Designing a nanobody against a BrnT family toxin

The target was a BrnT family toxin from Jiella, possibly a single domain of the full protein. Its site combined a strand, a protruding stretch of chain after it, and a nearby helix.

Target sequence: MTFDWDEGKRRWLIDDRKIDFEDMKALFDGRPRLSYSYPRDGEDRTVSLGEINGRLFAVVWMWRGTTLWMITARRAWKREERHYLDMVERH

The binder was a nanobody of 119 residues. Both chains are numbered sequentially, without an antibody numbering scheme.

Starting design: EVQLVESGGGLVQPGGSLRLSCAASGRTISTFSMGWFRQAPGQEREFVALIWQFDDSTDYSDSAKGRFTISRDNAKNTVYLQMNSLKPEDTGVYFCAAFGMGRTPTQYWGQGTQVTVSS

In the starting complex, the binder's CDR3 lay along the target strand from Leu34 to Pro39, framework residues met target Tyr38, Pro39 and Arg40, and CDR2 reached the helix bearing Arg79, Glu80 and His83. Each trial made one mutation in the parent, meaning the best design up to that point. All structures and changes in binding were computed, and none was checked by experiment.

In trial 1, Ser33Ala in CDR1 left predicted affinity about level. The serine had rested against target Tyr36, whereas alanine made no steady contact. Binder Gln53 and Phe54 picked up contacts with that tyrosine, which may have offset this and other losses. The parent was kept.

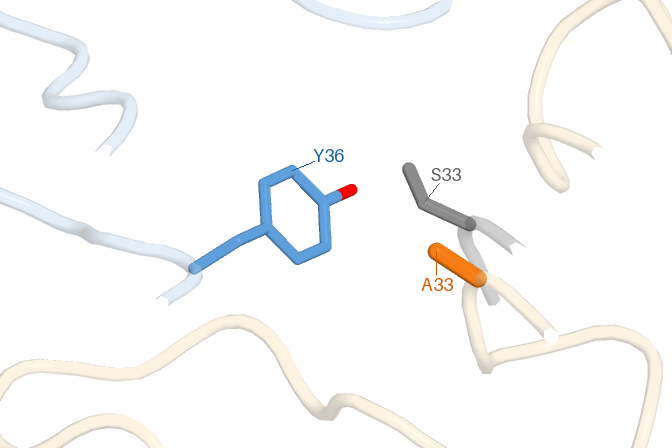
Ser33Ala beside target Tyr36, with the old side chain gray, the new one orange and target residues blue, as in all the close-ups. Here and below, any dashes link polar atoms that lie close in one sampled model; the description keeps to bonds found in a majority of the models.

Phe54Thr, in CDR2, gave a poorer predicted binder in trial 2. The phenyl ring had lain against target Arg79, Glu80 and His83, and with threonine the complex could not be modelled reliably. A short, polar side chain probably could not cover this face of the helix.

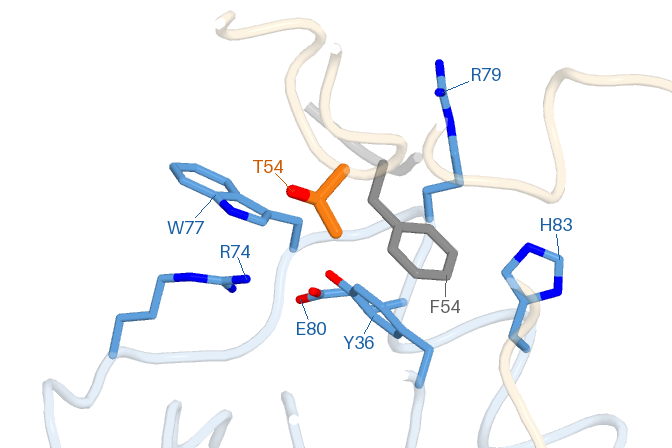
Phe54Thr with target Trp77, Arg79, Glu80 and His83.

With Phe99Tyr in CDR3, the subject of trial 3, predicted affinity rose sharply. Phenylalanine had touched target Tyr36, Tyr38 and Pro39, while tyrosine touched Ser37, Tyr38 and Pro39. Its neighbors shifted too: binder Phe47 and Leu50 moved onto Pro39, and Trp52 traded Tyr36 for Tyr38. The added hydroxyl made no identified hydrogen bond, so the benefit may have come from a better seating of the whole cluster. This design became the parent.

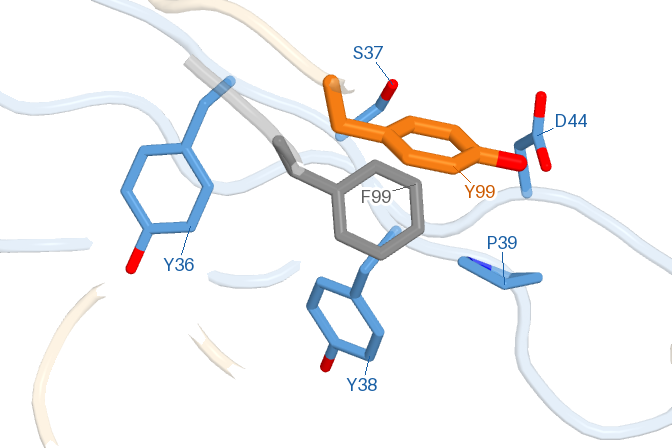
Phe99Tyr among target Tyr36, Ser37, Tyr38, Pro39 and Asp44.

Trial 4 tested Arg103Tyr in CDR3, and the calculation was essentially indifferent. Arginine had only grazed target Arg33, Leu34, Ser35 and Met87. Tyrosine settled against Leu34, but binder Pro105 lost target Thr46, so gain and loss may have cancelled. Arginine stayed.

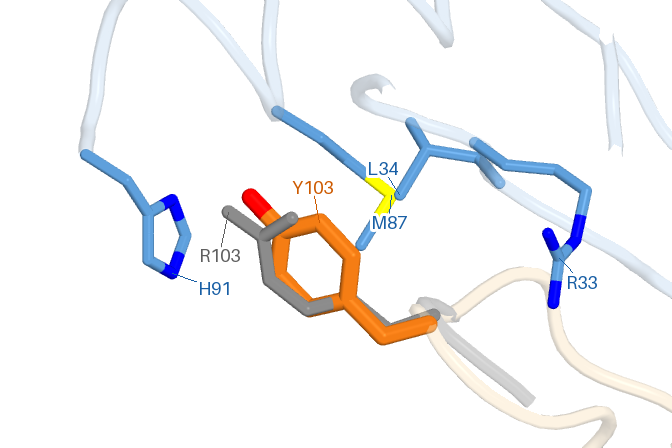
Arg103Tyr near target Arg33, Leu34 and Met87.

The Met101Phe variant of trial 5 was predicted to bind far more weakly. This CDR3 methionine had fitted against target Leu34, Tyr36 and His83, bridging strand and helix. Phenylalanine yielded no trustworthy complex. Both residues are hydrophobic, but a rigid ring probably could not follow the space as a flexible chain did.

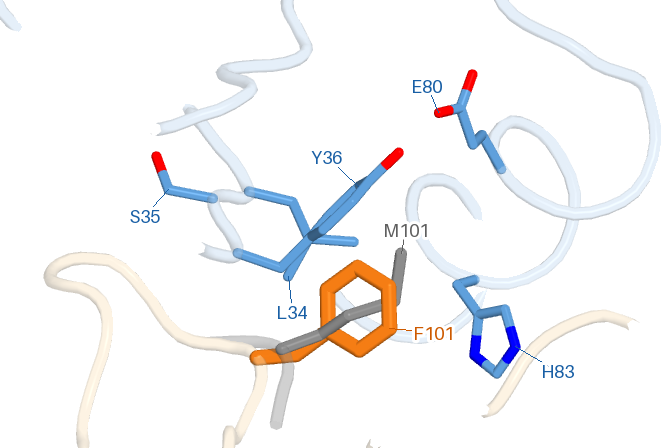
Met101Phe with target Leu34, Tyr36 and His83.

In trial 6, Gly102Thr was strongly disfavored by the calculation. The backbone of this CDR3 glycine had hydrogen-bonded to the backbone of target Ser35, and the mutant's placement was uncertain. Glycine permits close approach and unusual backbone angles, either of which a branched side chain could have prevented.

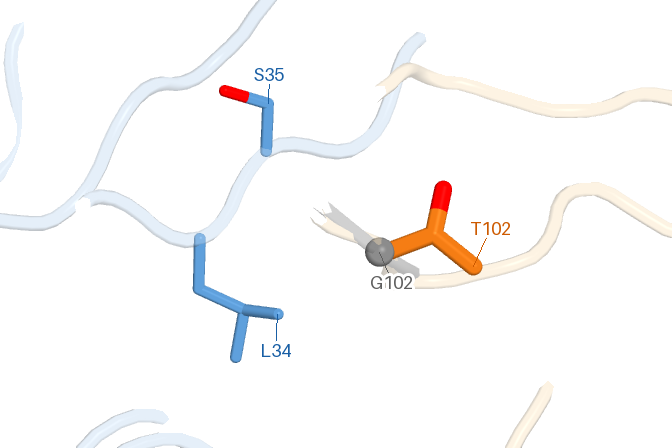
Gly102Thr beside target Leu34 and Ser35.

Predicted affinity fell steeply with Asp55Ser in trial 7. The CDR2 aspartate had only brushed target Arg79, yet the serine variant had no dependable binding position. So faint a contact does not explain the result, although a lost charge attraction or an altered loop shape is possible.

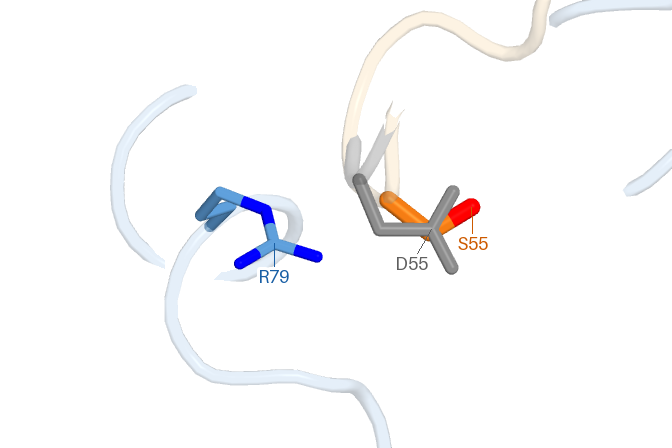
Asp55Ser near target Arg79, with the variant laid onto the parent's pose.

Leu50Val, in trial 8, was much inferior by the score. Both leucine and valine at this CDR2 position lay against target Pro39, so the contacts alone give no explanation. Valine is shorter and branches nearer the backbone, and may have filled the space less snugly.

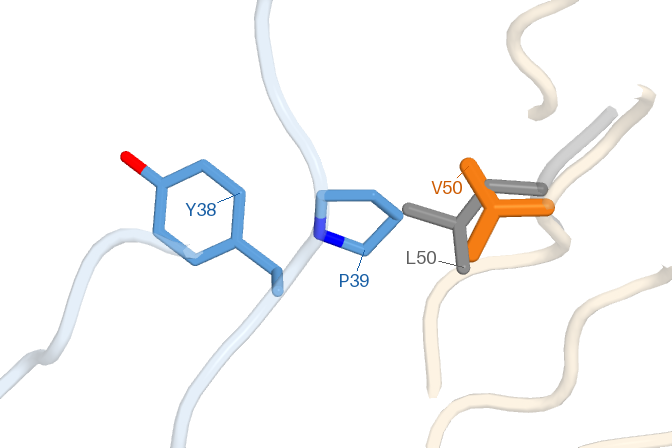
Leu50Val with target Tyr38 and Pro39.

Trial 9 introduced Pro105Leu in CDR3 and produced a far poorer predicted binder. Proline had nestled against target Ser35, Tyr36, Ser37 and Thr46, whereas the leucine variant could not be placed with confidence. The compact ring probably both fitted the surface and stiffened the loop.

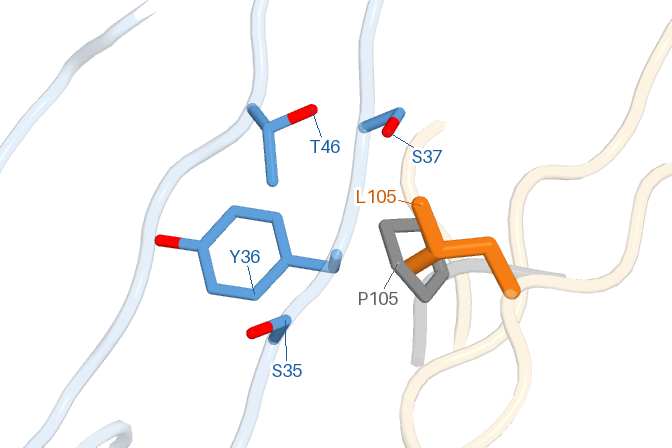
Pro105Leu against target Ser35, Tyr36, Ser37 and Thr46.

Asp59Val lowered predicted affinity greatly in trial 10. This CDR2 aspartate had formed a salt bridge with target Arg40, and valine made no lasting contact. Binder Trp52 regained target Tyr36, but that apparently did not make up for the missing charge pair.

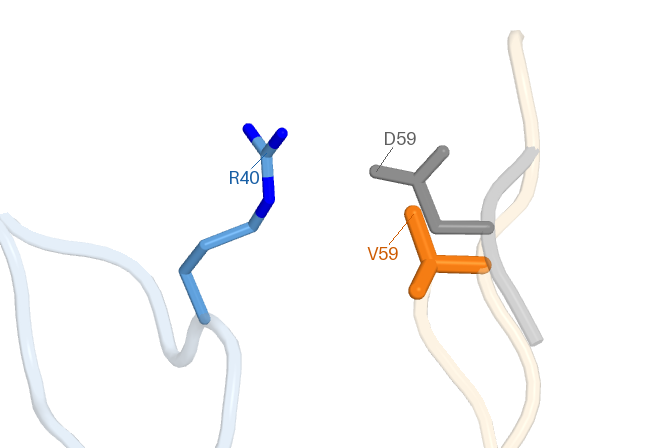
Asp59Val opposite target Arg40.

In trial 11, Tyr99Asn was predicted to bind much more weakly. The ring's contacts with target Ser37, Tyr38 and Pro39 gave way to an unreliable model. Asparagine is polar but lacks the broad face shared by tyrosine and phenylalanine, suggesting that the ring mattered more than polarity alone.

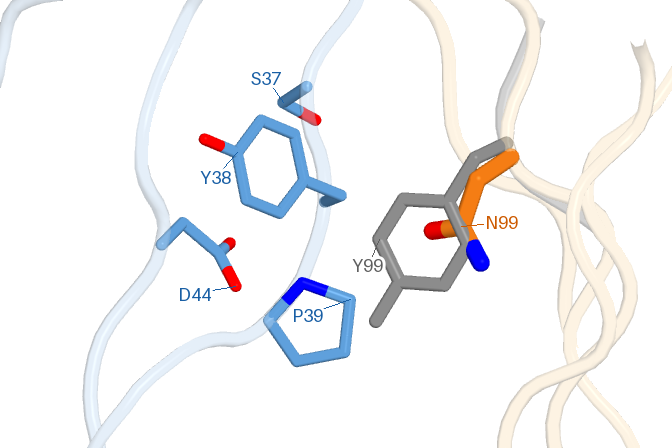
Tyr99Asn near target Ser37, Tyr38, Pro39 and Asp44, with the variant superimposed on the parent's pose.

The calculation heavily disfavored Thr31Ile, the CDR1 mutation of trial 12. Threonine had made no steady contact, and isoleucine reached target His83. The contacts do not account for this loss, which shows that an extra contact need not improve a design.

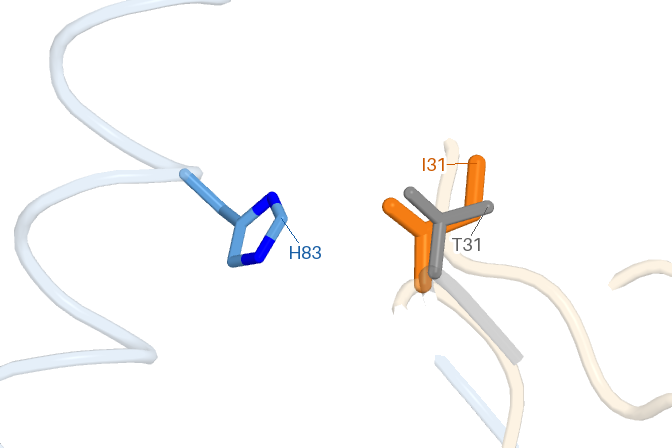
Thr31Ile next to target His83.

Pro105Phe, in trial 13, was far inferior by the score. Proline's fit against target Ser35, Tyr36, Ser37 and Thr46 was again replaced by an uncertain complex. Since aliphatic and aromatic substitutes had both fared badly, extra hydrophobic bulk seemed no replacement for proline's shape and rigidity.

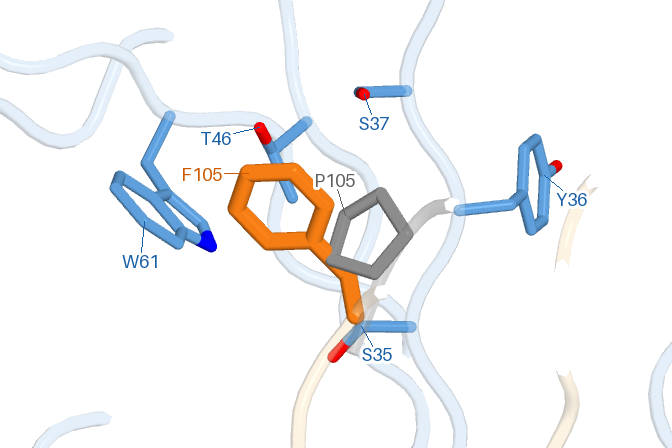
Pro105Phe with target Ser35, Tyr36, Ser37 and Thr46.

For Asp59Leu in trial 14, predicted affinity dropped a long way. Leucine merely skimmed target Pro39 and Arg40, and the salt bridge was gone. Binder Trp52 gained Tyr36, while Gln53 lost a hydrogen bond to His83 and Pro105 lost Thr46. Together with the valine result, this suggested that a negative charge suited the position better than a hydrocarbon.

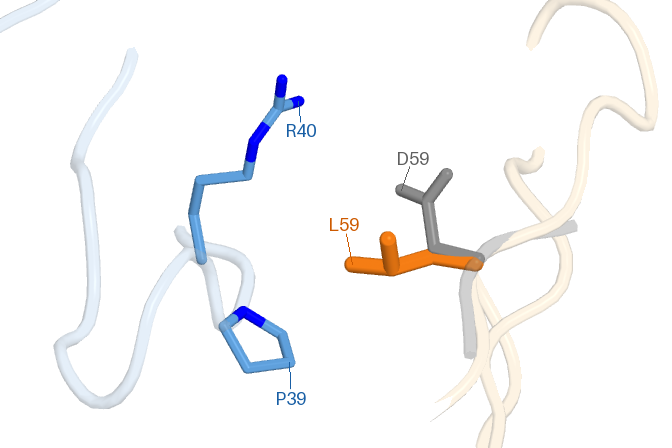
Asp59Leu beside target Pro39 and Arg40.

Trial 15 made Gln53Trp in CDR2, and the variant was predicted to bind more tightly. Glutamine had offered a hydrogen bond to target His83, whereas tryptophan spread across Tyr36, Arg79, Glu80 and His83. Binder Phe54 gave up its packing against the first three, and Thr31 came to rest on His83. The broad indole probably covered the junction of strand and helix more effectively. This design became the parent, carrying both Tyr99 and Trp53.

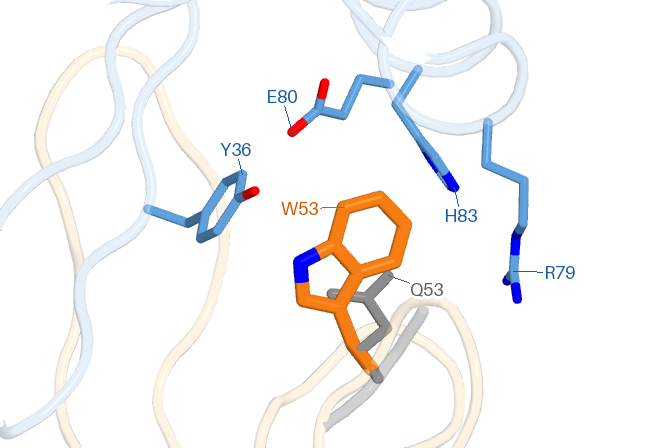
Gln53Trp against target Tyr36, Arg79, Glu80 and His83.

Met101Ala was a poorer predicted binder in trial 16. Methionine had pressed against target Leu34 and His83, but alanine only grazed Leu34, Ser35 and Tyr36. Binder Phe54 recovered Tyr36 and Arg79 without rescuing the design. Alanine seemed too small here, just as phenylalanine had seemed too bulky or rigid.

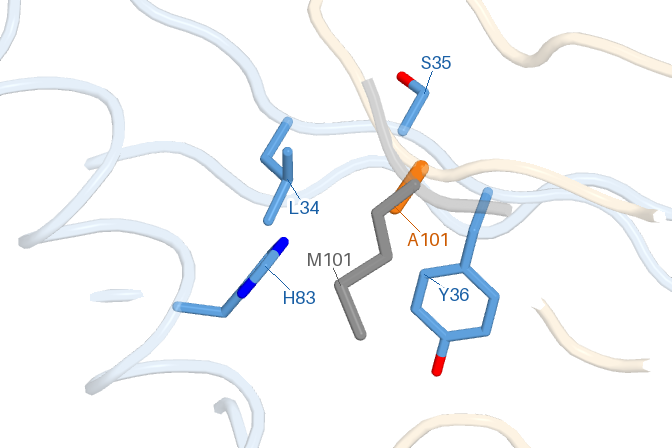
Met101Ala with target Leu34, Ser35, Tyr36 and His83.

In trial 17, Trp52Val in CDR2 caused a large fall in predicted affinity. Tryptophan had leaned on target Tyr38, while valine lost that contact and scarcely reached Tyr36. Removing the large ring probably left the tyrosine poorly covered.

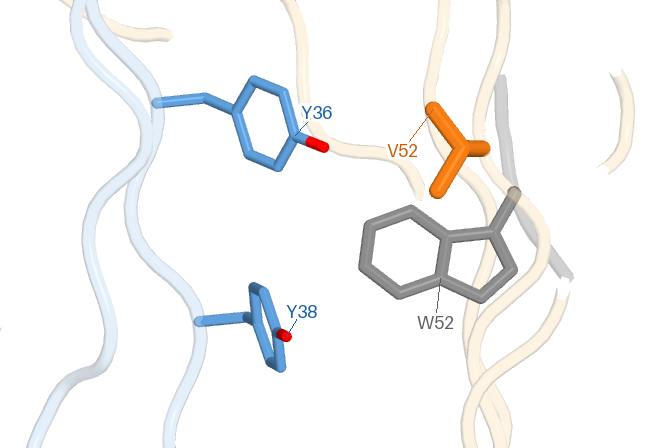
Trp52Val near target Tyr36 and Tyr38.

Tyr99Arg was strongly disfavored by the calculation in trial 18. No credible complex replaced the one in which tyrosine met target Ser37, Tyr38 and Pro39. Arginine has ample length but is flexible and charged, so this result again pointed to a need for an aromatic ring.

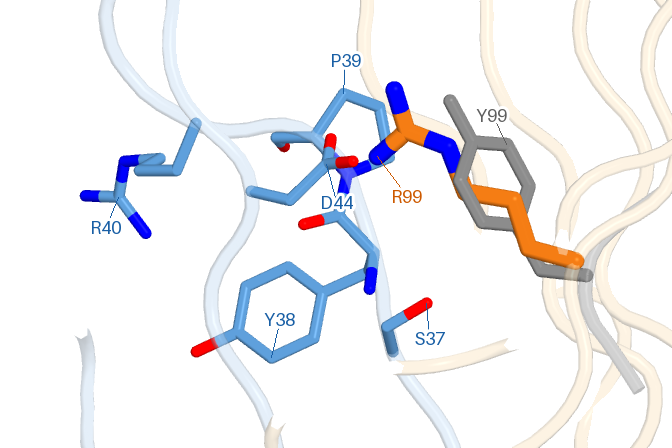
Tyr99Arg near target Ser37, Tyr38, Pro39, Arg40 and Asp44, with the variant overlaid on the parent's pose.

The Gly100Tyr variant of trial 19 was predicted to bind far more weakly. This CDR3 glycine had lightly touched target Ser35 and Tyr36, and with tyrosine the binding position became uncertain. A large side chain may have crowded the interface or reshaped the loop.

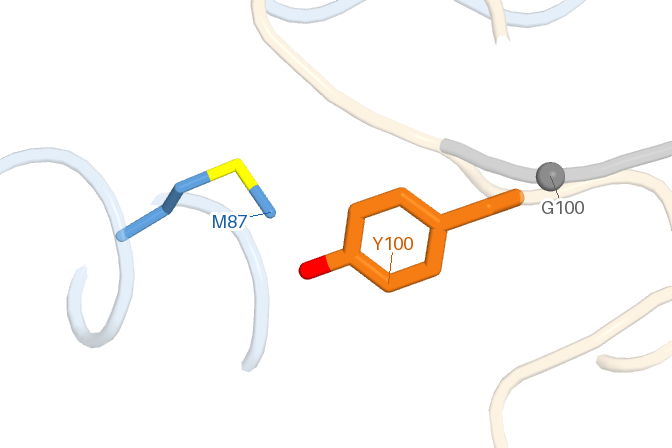
Gly100Tyr with target Met87.

The best design overall was the one from trial 15, which combined Phe99Tyr and Gln53Trp. It was a far better predicted binder than the starting design, and its interface was modelled with confidence.

Final design: EVQLVESGGGLVQPGGSLRLSCAASGRTISTFSMGWFRQAPGQEREFVALIWWFDDSTDYSDSAKGRFTISRDNAKNTVYLQMNSLKPEDTGVYFCAAYGMGRTPTQYWGQGTQVTVSS

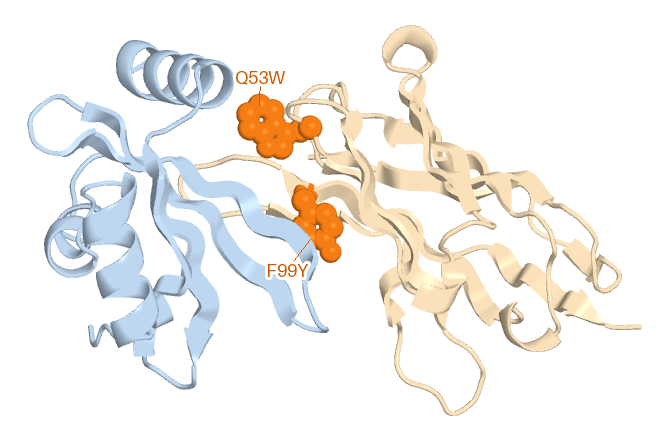
The final complex, with the target pale blue, the binder pale orange and the side chains that differ from the start as orange spheres.

Taken together, the predictions favored aromatic and hydrophobic cover for target Tyr38 and Pro39. Binder position 99 needed a ring, with tyrosine preferred to phenylalanine, and position 52 preferred tryptophan to valine. Phe37, Phe47 and Leu50 surrounded Pro39. On the helix side, the calculation favored tryptophan at binder position 53, spanning target Tyr36, Arg79, Glu80 and His83. Beside it, Phe54 ended up against target Trp77, with a backbone hydrogen bond to Arg79.

Along the target strand, the predictions favored a closely fitted CDR3: glycine at 100, a flexible methionine at 101 against target Leu34 and His83, glycine at 102 for the backbone bond to Ser35, and proline at 105. They also favored keeping binder Thr31, Asp55 and Asp59, although neither aspartate held a steady contact in the final model. Binder positions 33 and 103 each tolerated the one substitution tried. The changes to avoid, by these predictions, were adding bulk at binder positions 100, 101, 102 or 105, shrinking the side chains at 50, 52, 54, 99 or 101, and removing the negative charge at 55 or 59.